The target is the twitching motility protein PilT from Cyanophyceae.

Target sequence: MYILNTDILLDVLKGNKQAIAWFSTLTEVPMITYTVFQELMEIVRNQEQVHQMFQFIAPLPIIWPTREESAKASAYYPQCLSYGLGSIDAEIAVCAIERSATLCTLNVKKYQVIPNLKVIKPYGRSVKEKTA

Starting nanobody, numbered sequentially along the chain: QVQLAESGGGLVQPGGSLRLSCSASGGSIKIVYMGWYRQAPGKQRELVASILYGFPTLTNYADSVKGRFTISRDNVEKRVYLEMNNLKPEDTAVYYCNAIDQGVEYWGQGTQVTVSS

Modelled complex:
Amino acid sequence: MYILNTDILLDVLKGNKQAIAWFSTLTEVPMITYTVFQELMEIVRNQEQVHQMFQFIAPLPIIWPTREESAKASAYYPQCLSYGLGSIDAEIAVCAIERSATLCTLNVKKYQVIPNLKVIKPYGRSVKEKTA
Amino acid sequence: QVQLAESGGGLVQPGGSLRLSCSASGGSIKIVYMGWYRQAPGKQRELVASILYGFPTLTNYADSVKGRFTISRDNVEKRVYLEMNNLKPEDTAVYYCNAIDQGVEYWGQGTQVTVSS
């Protein structure tokens, strides 16, 4: 089970070939958190972009944190700050841990410090795009 | 393996229309990404339009073609179309079909589009 961070989704939206190639290998539908959904909606600037974003997100399951998960994220937040991580990062991490899911992001180093979190970098974003 | 075959290119006057077609053979039943790129002499290959199939369906267009070009897809036949309207001399290029299937990128041989008086 994969949970996608915002950076992966933005790469797919922009047509990044490595992101799309990785996406094309998935055998099950990846998930996003509600916070990632909110971040995606904040980048749209007009009604056409809103429509396109909704079409992109509609088939993706959205994780709504439980009360317990929100409490755990709040408890993790001071430690996340010491690593340079924000409250959004704490929420995404808790949602992934509680579901035994793997967080997908280009910035694995950012999340490596969180205990029990499975994180992968599913593709490289090189200066040049590579064919598979 | 995926093989891509383009058709529909040709010579057309400014303001005219063309419809490009690309057929994919082999590969997955549903190819996640199909699109059109173009390359004018002395320029780099650039995206014209693309369509992401599966979940969700998403189309992207270069700014220079928005409102004039439409990409569409026949899900049954693994075919993608580019309807090009109100063609301009700057649209003159070789148009290439592109696909990504199971982590691998494929290109067609290209079809020439020439917009000239």
């Amino acid at each position: 089970m994969y949970i996608l961070n915002t950076d992966i989704l933005l790469d797919v939206l922009k047509g990044n070939k490595q992101a799309i190639a990785w996406f094309s290998t998935l055998t099950e539908v990846p998930m996003i958190t509600y916070t990632v959904f909110q971040e995606l909606m904040e980048i749209v600037r007009n009604q056409e972009q809103v429509h396109q974003m909704f079409q992109f997100i509609a088939p993706l399951p959205i994780i709504w944190p439980t009360r317990e998960e929100s409490a755990k994220a709040s408890a993790y937040y001071p430690q996340c700050l010491s690593y340079g991580l924000g409250s959004i990062d704490a929420e995404i991490a808790v949602c992934a841990i509680e579901r035994s899911a793997t967080l997908c992001t280009l910035n694995v180093k950012k999340y490596q410090v969180i205990p029990n979190l499975k994180v992968i970098k599913p593709y490289g974003r090189s200066v040049k795009e590579k064919t598979a | 393996q995926v093989q891509l075959a383009e058709s529909g290119g040709g010579l057309v006057q400014p303001g005219g229309s063309l419809r490009l077609s690309c057929s994919a053979s082999g590969g997955s039943i549903k190819i996640v990404y199909m699109g059109w790129y173009r390359q004018a002499p002395g320029k780099q290959r650039e995206l014209v339009a693309s369509i992401l199939y599966g979940f969700p369906t998403l189309t992207n267009y270069a700014d220079s073609v928005k409102g004039r070009f439409t990409i569409s897809r026949d899900n049954v036949e693994k075919r993608v179309y580019l309807e090009m309207n109100n063609l301009k001399p700057e649209d003159t290029a070789v148009y290439y079909c592109n696909a990504i299937d199971q982590g691998v990128e494929y290109w067609g041989q290209g079809t020439q589009v020439t917009v000239s008086s």

All structures and binding effects described here are predicted by a model, and none is an experimental measurement.

The first design introduces N98Y/I100V into CDR3 of the starting nanobody, which serves as the template. N98 hydrogen-bonds to target K17, and I100 lies against target K17, I20 and A21. The pair is computed to be strongly unfavorable, and no reliable binding pose emerges. A bulky ring may crowd the lysine, or valine may cover too little of the helix, but the two effects cannot be separated.

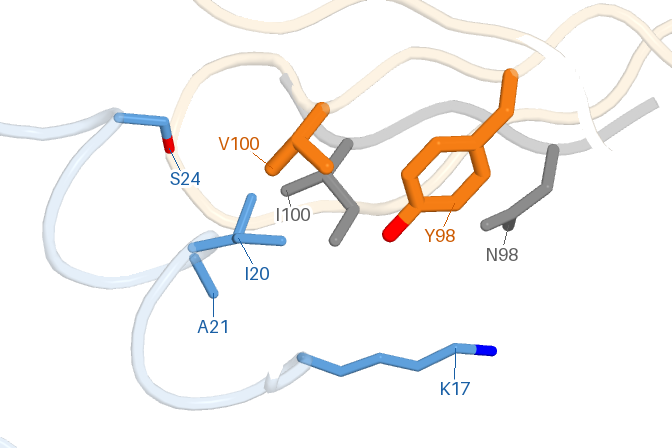
I100V and N98Y near target K17, I20, A21 and S24, with old side chains in gray, new ones in orange and target residues in blue. Dashes in these pictures mark polar contacts in a single prediction; only those that persist from model to model count as bonds in the text.

N98Q/Q102L alters the same hydrogen-bond partner of target K17, along with a CDR3 residue whose backbone bonds to target S24. This design is also computed to be highly unfavorable, and its placement on the target is uncertain. Glutamine keeps the amide but holds it farther out, which could spoil the geometry at K17. Leucine may contribute as well.

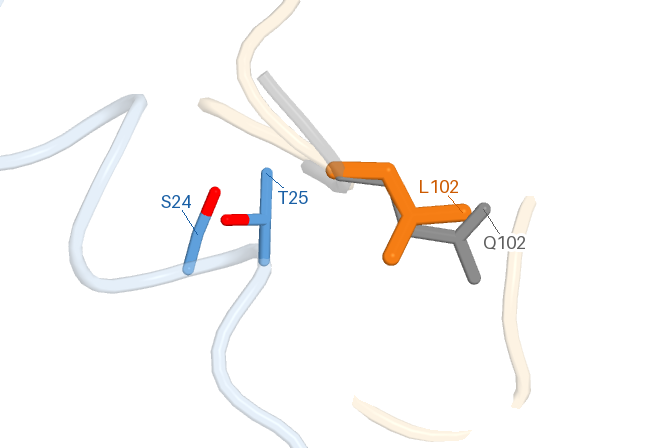
Q102L beside target S24 and T25, with the variant overlaid on the earlier design's pose.

F55L/Q102L/V104A spans CDR2 and CDR3. In the template, F55 rests on target F23, P59 and L60, Q102 makes its backbone bond to target S24, and V104 has no stable contact. The combination is computed to be unfavorable by a wide margin, with no dependable pose. Leucine may fill the nonpolar patch less well than an aromatic ring, although either accompanying mutation could be responsible.

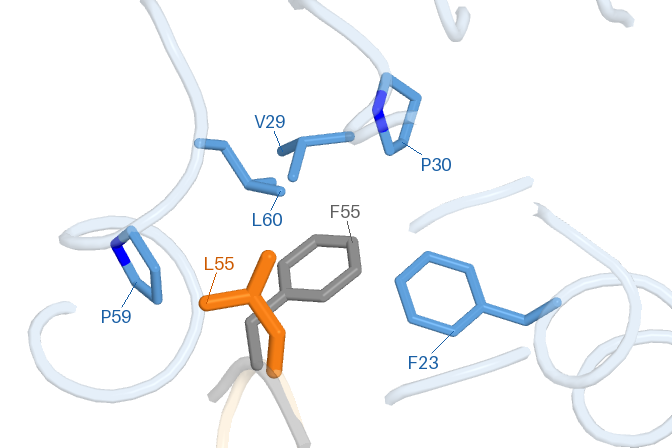
F55L with target F23, V29, P30, P59 and L60.

V32N changes a CDR1 residue that sits against target S24. The mutation is computed to be unfavorable, and the model cannot place the nanobody with confidence. Although asparagine could in principle hydrogen-bond to serine, the compact nonpolar valine probably fits this spot or supports its loop better.

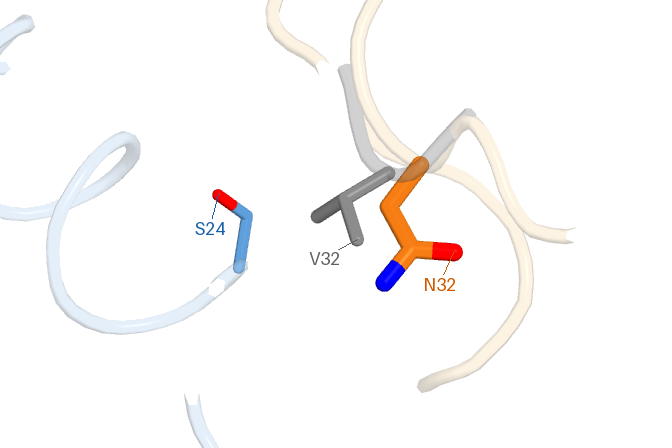
V32N next to target S24.

Q102N shortens the CDR3 residue whose backbone bonds to target S24. On its own, it is computed to be unfavorable. N102 only grazes target S24 and T25, and the hydrogen bond is gone. Losing that bond may account for the result, but the contacts do not show why this side chain would disturb a backbone interaction.

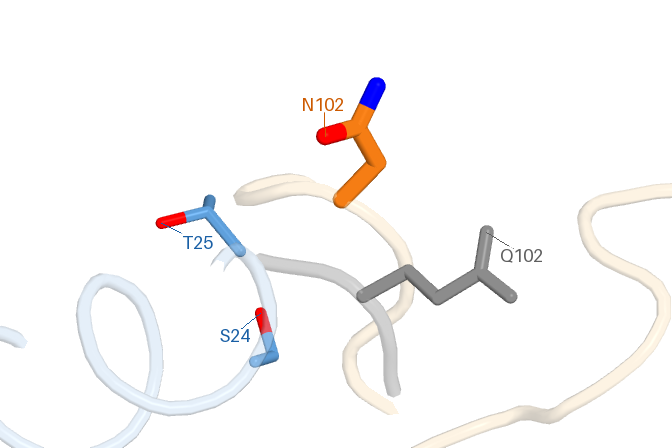
Q102N near target S24 and T25.

G103E adds a charged side chain to the neighboring CDR3 position, where glycine also bonds to target S24 through its backbone. The effect is computed to be strongly unfavorable, and no well-defined complex results. Glycine probably permits a close approach or a backbone conformation that glutamate cannot match.

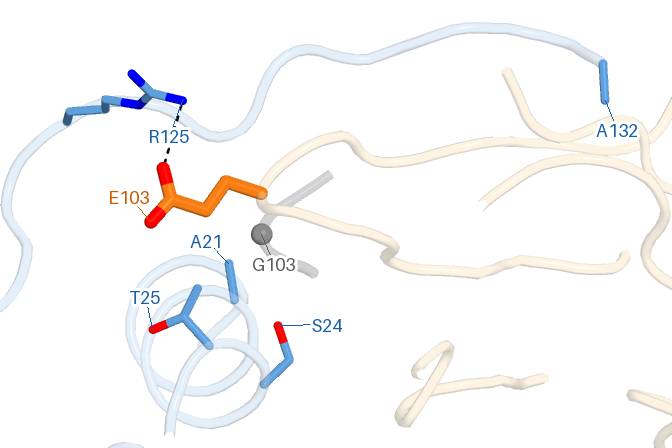
G103E with target A21, S24, T25, R125 and A132.

I100N replaces the CDR3 isoleucine that covers target K17, I20 and A21 with a polar residue of similar size. This single mutation is computed to be highly unfavorable and leaves the pose unresolved. Target I20, A21 and the aliphatic stem of K17 form a nonpolar surface, where an amide would likely shed water without gaining a partner.

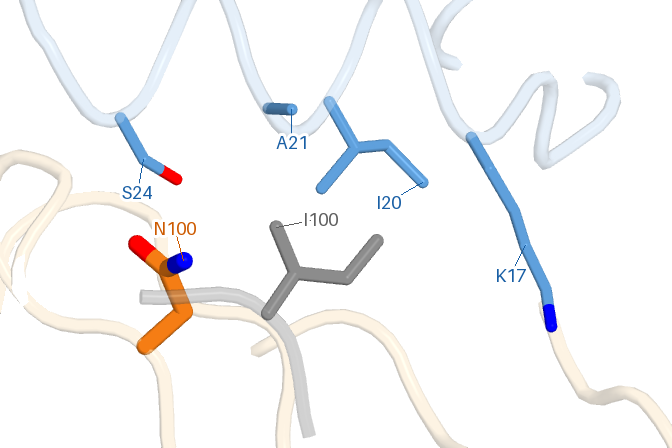
I100N alongside target K17, I20, A21 and S24.

L58Q/I100Y revisits that isoleucine and also changes L58 in CDR2, which contacts target L13. Together they are computed to be very unfavorable, again without a trustworthy pose. Glutamine gives up a nonpolar pairing, while tyrosine may be too large for the space at position 100. Neither explanation is tested separately.

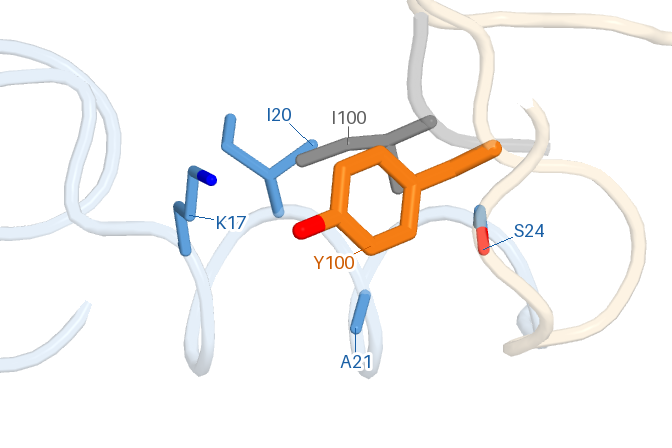
I100Y with target K17, I20, A21 and S24.

In L52Y/I100D/E105V, the CDR2 residue L52 only brushes target V12 and I20 before mutation. In CDR3, I100 covers target K17, I20 and A21, and E105 forms a salt bridge with K17. The design is computed to be strongly unfavorable, and its binding mode is uncertain. It puts a charge on a nonpolar surface, removes an ion pair and adds bulk in CDR2, any of which could be costly.

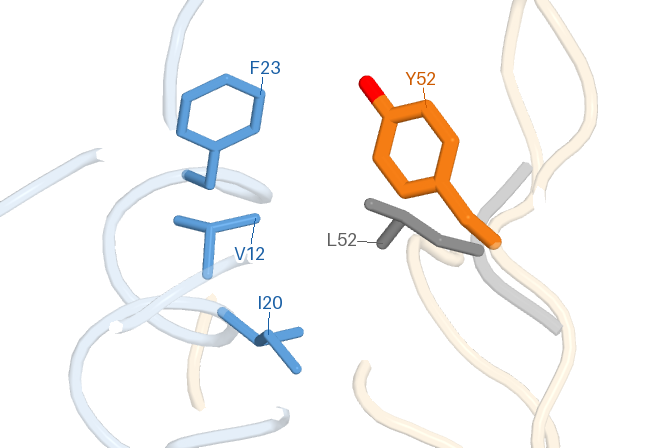
L52Y near target V12, I20 and F23, with the variant superimposed on the earlier design's pose.

G54K/F55W/L58Y enlarges three CDR2 residues. G54 has no persistent contact, F55 rests on target F23, P59 and L60, and L58 meets target L13. The set is computed to be favorable and becomes the template. The pose shifts, with K54 lying against target F23 and hydrogen-bonding to the backbone of target S24 and L26. W55 spreads over the target loop from L26 to P30 as well as P59, and Y58 reaches target F56 while keeping L13. Binder I100 loses its contact with target K17. Broader coverage and new bonds to the target backbone plausibly outweigh that loss, though no single mutation can be credited.

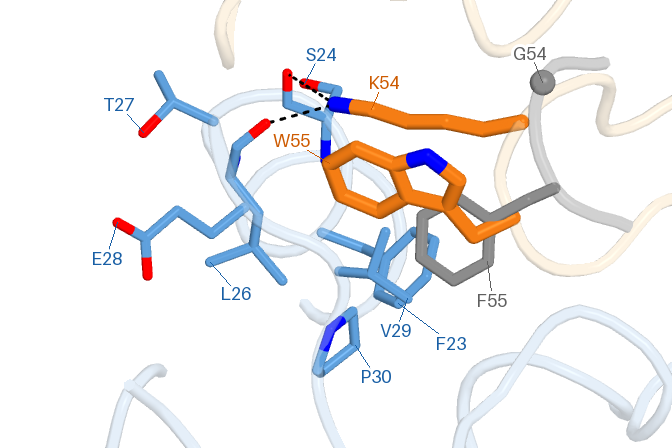
F55W and G54K with target F23, S24 and L26 through P30.

D101G/Q102D moves an acidic side chain one position along CDR3. In the new template, D101 makes only glancing contact with target S24, as Q102 does with S24 and T25. This pair is computed to be favorable and is carried forward. G101 remains marginal to the interface, but D102 restores the backbone bond to target S24, while framework residue N60 loses a bond to the backbone of target L13. Aspartate is about as long as the asparagine tried earlier, so its charge, the flexibility of the adjacent glycine or the shifted pose may make the difference.

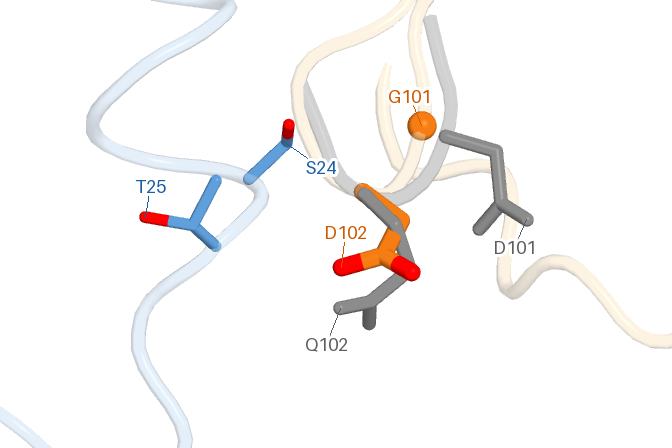
Q102D and D101G beside target S24 and T25.

Y33W/W55S/D102S affects all three CDRs. Y33 lies on target K17 and I20, W55 covers target F23, V29, P30 and P59, and D102 bonds through its backbone to target S24. The changes are computed to be heavily unfavorable, and no credible pose is found. Serine cannot replace the broad surface of tryptophan, which is a plausible cause, although the other mutations may add to the penalty.

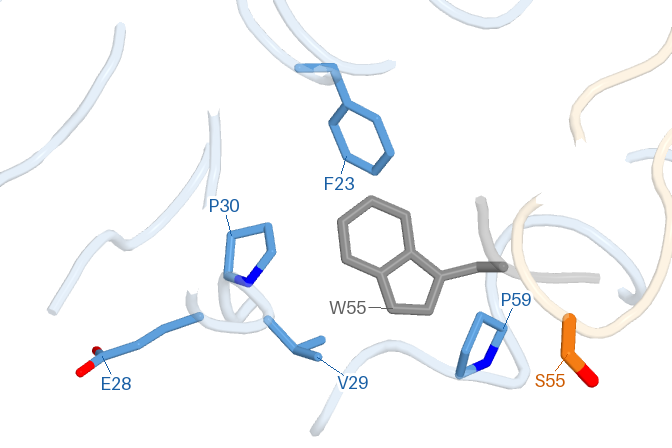
W55S with target F23, E28, V29, P30 and P59.

K30N changes a CDR1 residue that has no consistent contact with the target. It is computed to be favorable and joins the template. N30 hydrogen-bonds to the backbone of target S24, and binder T57 gains a backbone-to-backbone bond with target F56, while binder K54 loses its bond to target L26. The short amide may suit the exposed backbone at the end of the target helix, though the gain could also come from the adjustment in CDR2.

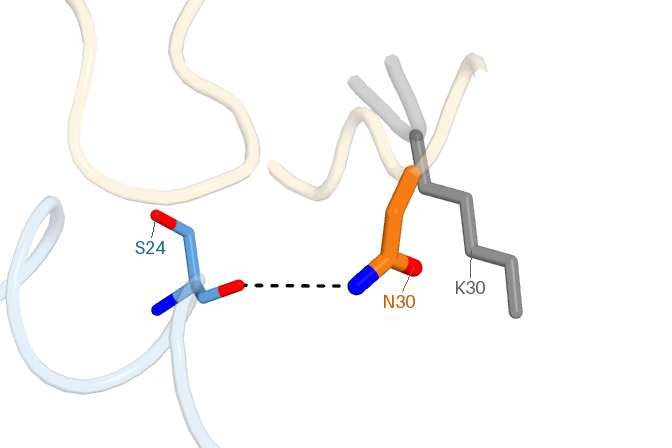
K30N near target S24.

Y33Q removes the CDR1 ring that lies against target K17 and I20. The result is computed to be strongly unfavorable. Q33 retains only I20, and the surrounding contacts rearrange. Binder W55 trades target E28 for F23, binder P56 leaves target V12 and F23 for P59, and binder N60 regains its bond to target L13. The ring probably provides a flat packing surface and helps position CDR2 in a way that a flexible amide does not.

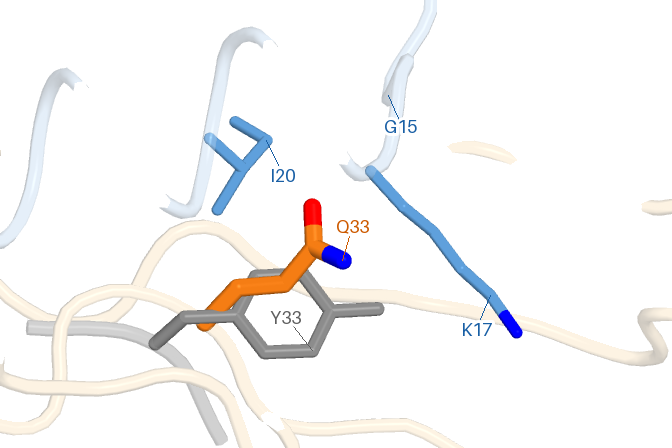
Y33Q with target G15, K17 and I20.

P56G removes a CDR2 proline that is in contact with target V12, F23 and F56. The mutation is computed to be favorable and is kept in the template. G56 has only slight contact with target Q55, F56 and P59, but binder L52 now meets target F56, and binder K54 both lies against target F23 and bonds to its backbone. A more flexible loop may let these neighbors settle closer. Binder Y33 loses contact with target K17, which suggests that this contact alone does not explain the penalty for Y33Q.

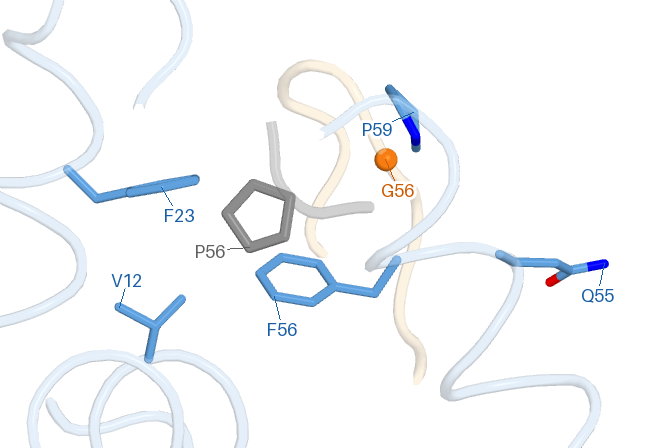
P56G among target V12, F23, Q55, F56 and P59.

E105Q neutralizes the CDR3 glutamate that lies against target K17 and forms a salt bridge with it. Despite the nearly unchanged shape, it is computed to be highly unfavorable. Q105 instead makes a backbone-to-backbone bond with target K130, near the C terminus. Binder T57 loses its backbone bond to target Q55, and binder T59 loses its bonds to target Q52. The charge pair therefore appears to help hold the whole nanobody in position.

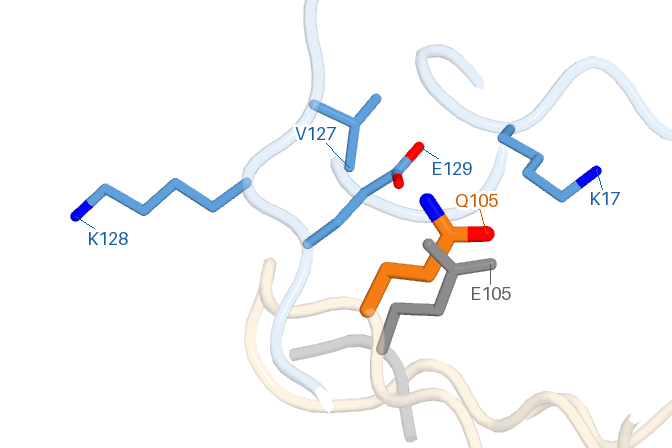
E105Q with target K17, V127, K128 and E129.

The best design overall carries K30N/G54K/F55W/P56G/L58Y/D101G/Q102D. It is computed to be much more favorable than the starting nanobody, and its interface is predicted with confidence.

Final sequence: QVQLAESGGGLVQPGGSLRLSCSASGGSINIVYMGWYRQAPGKQRELVASILYKWGTYTNYADSVKGRFTISRDNVEKRVYLEMNNLKPEDTAVYYCNAIGDGVEYWGQGTQVTVSS

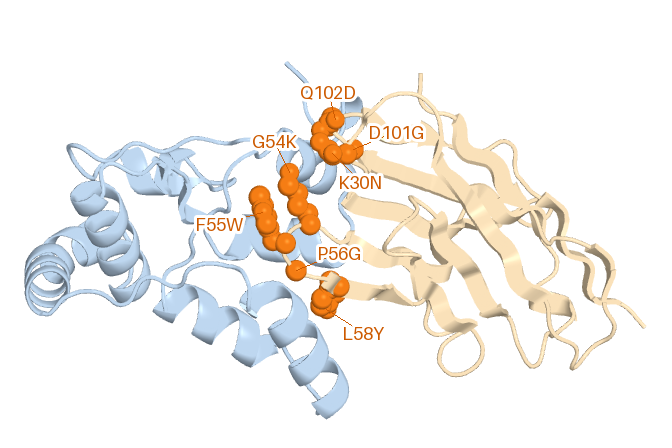
The whole final complex, with the target in pale blue, the binder in pale orange and side chains that differ from the start as orange spheres.

The predictions favor a binder that surrounds target K17 with a negative charge at position 105 and hydrogen-bond partners at Y37 and N98. Beside these, the nonpolar face of the target helix at I20 and A21 suits isoleucine at binder position 100 and tyrosine at 33. Target S24 is best met by a small nonpolar V32 and by the backbone of D102 and G103, with G101 adjacent. Asparagine is preferred to lysine at binder position 30, although its bond to S24 is not a steady feature of the final model.

In CDR2, the favored arrangement combines W55 over target F23, the L26 to P30 loop and P59, K54 bonding to the target backbone at F23, S24 and L26, and Y58 against target L13, Q52 and F56. These three residues are supported as a group. A flexible G56 accompanies them, with binder L52 on target F56 and binder T57 and T59 hydrogen-bonding along the helix from target Q52 to F56. The predictions argue against neutralizing E105, placing a polar amide at 32, 33 or 100, and replacing G103 with glutamate. Shrinking the aromatic residue at 55 or enlarging N98 also appears unfavorable, though those changes are seen only in combination with others.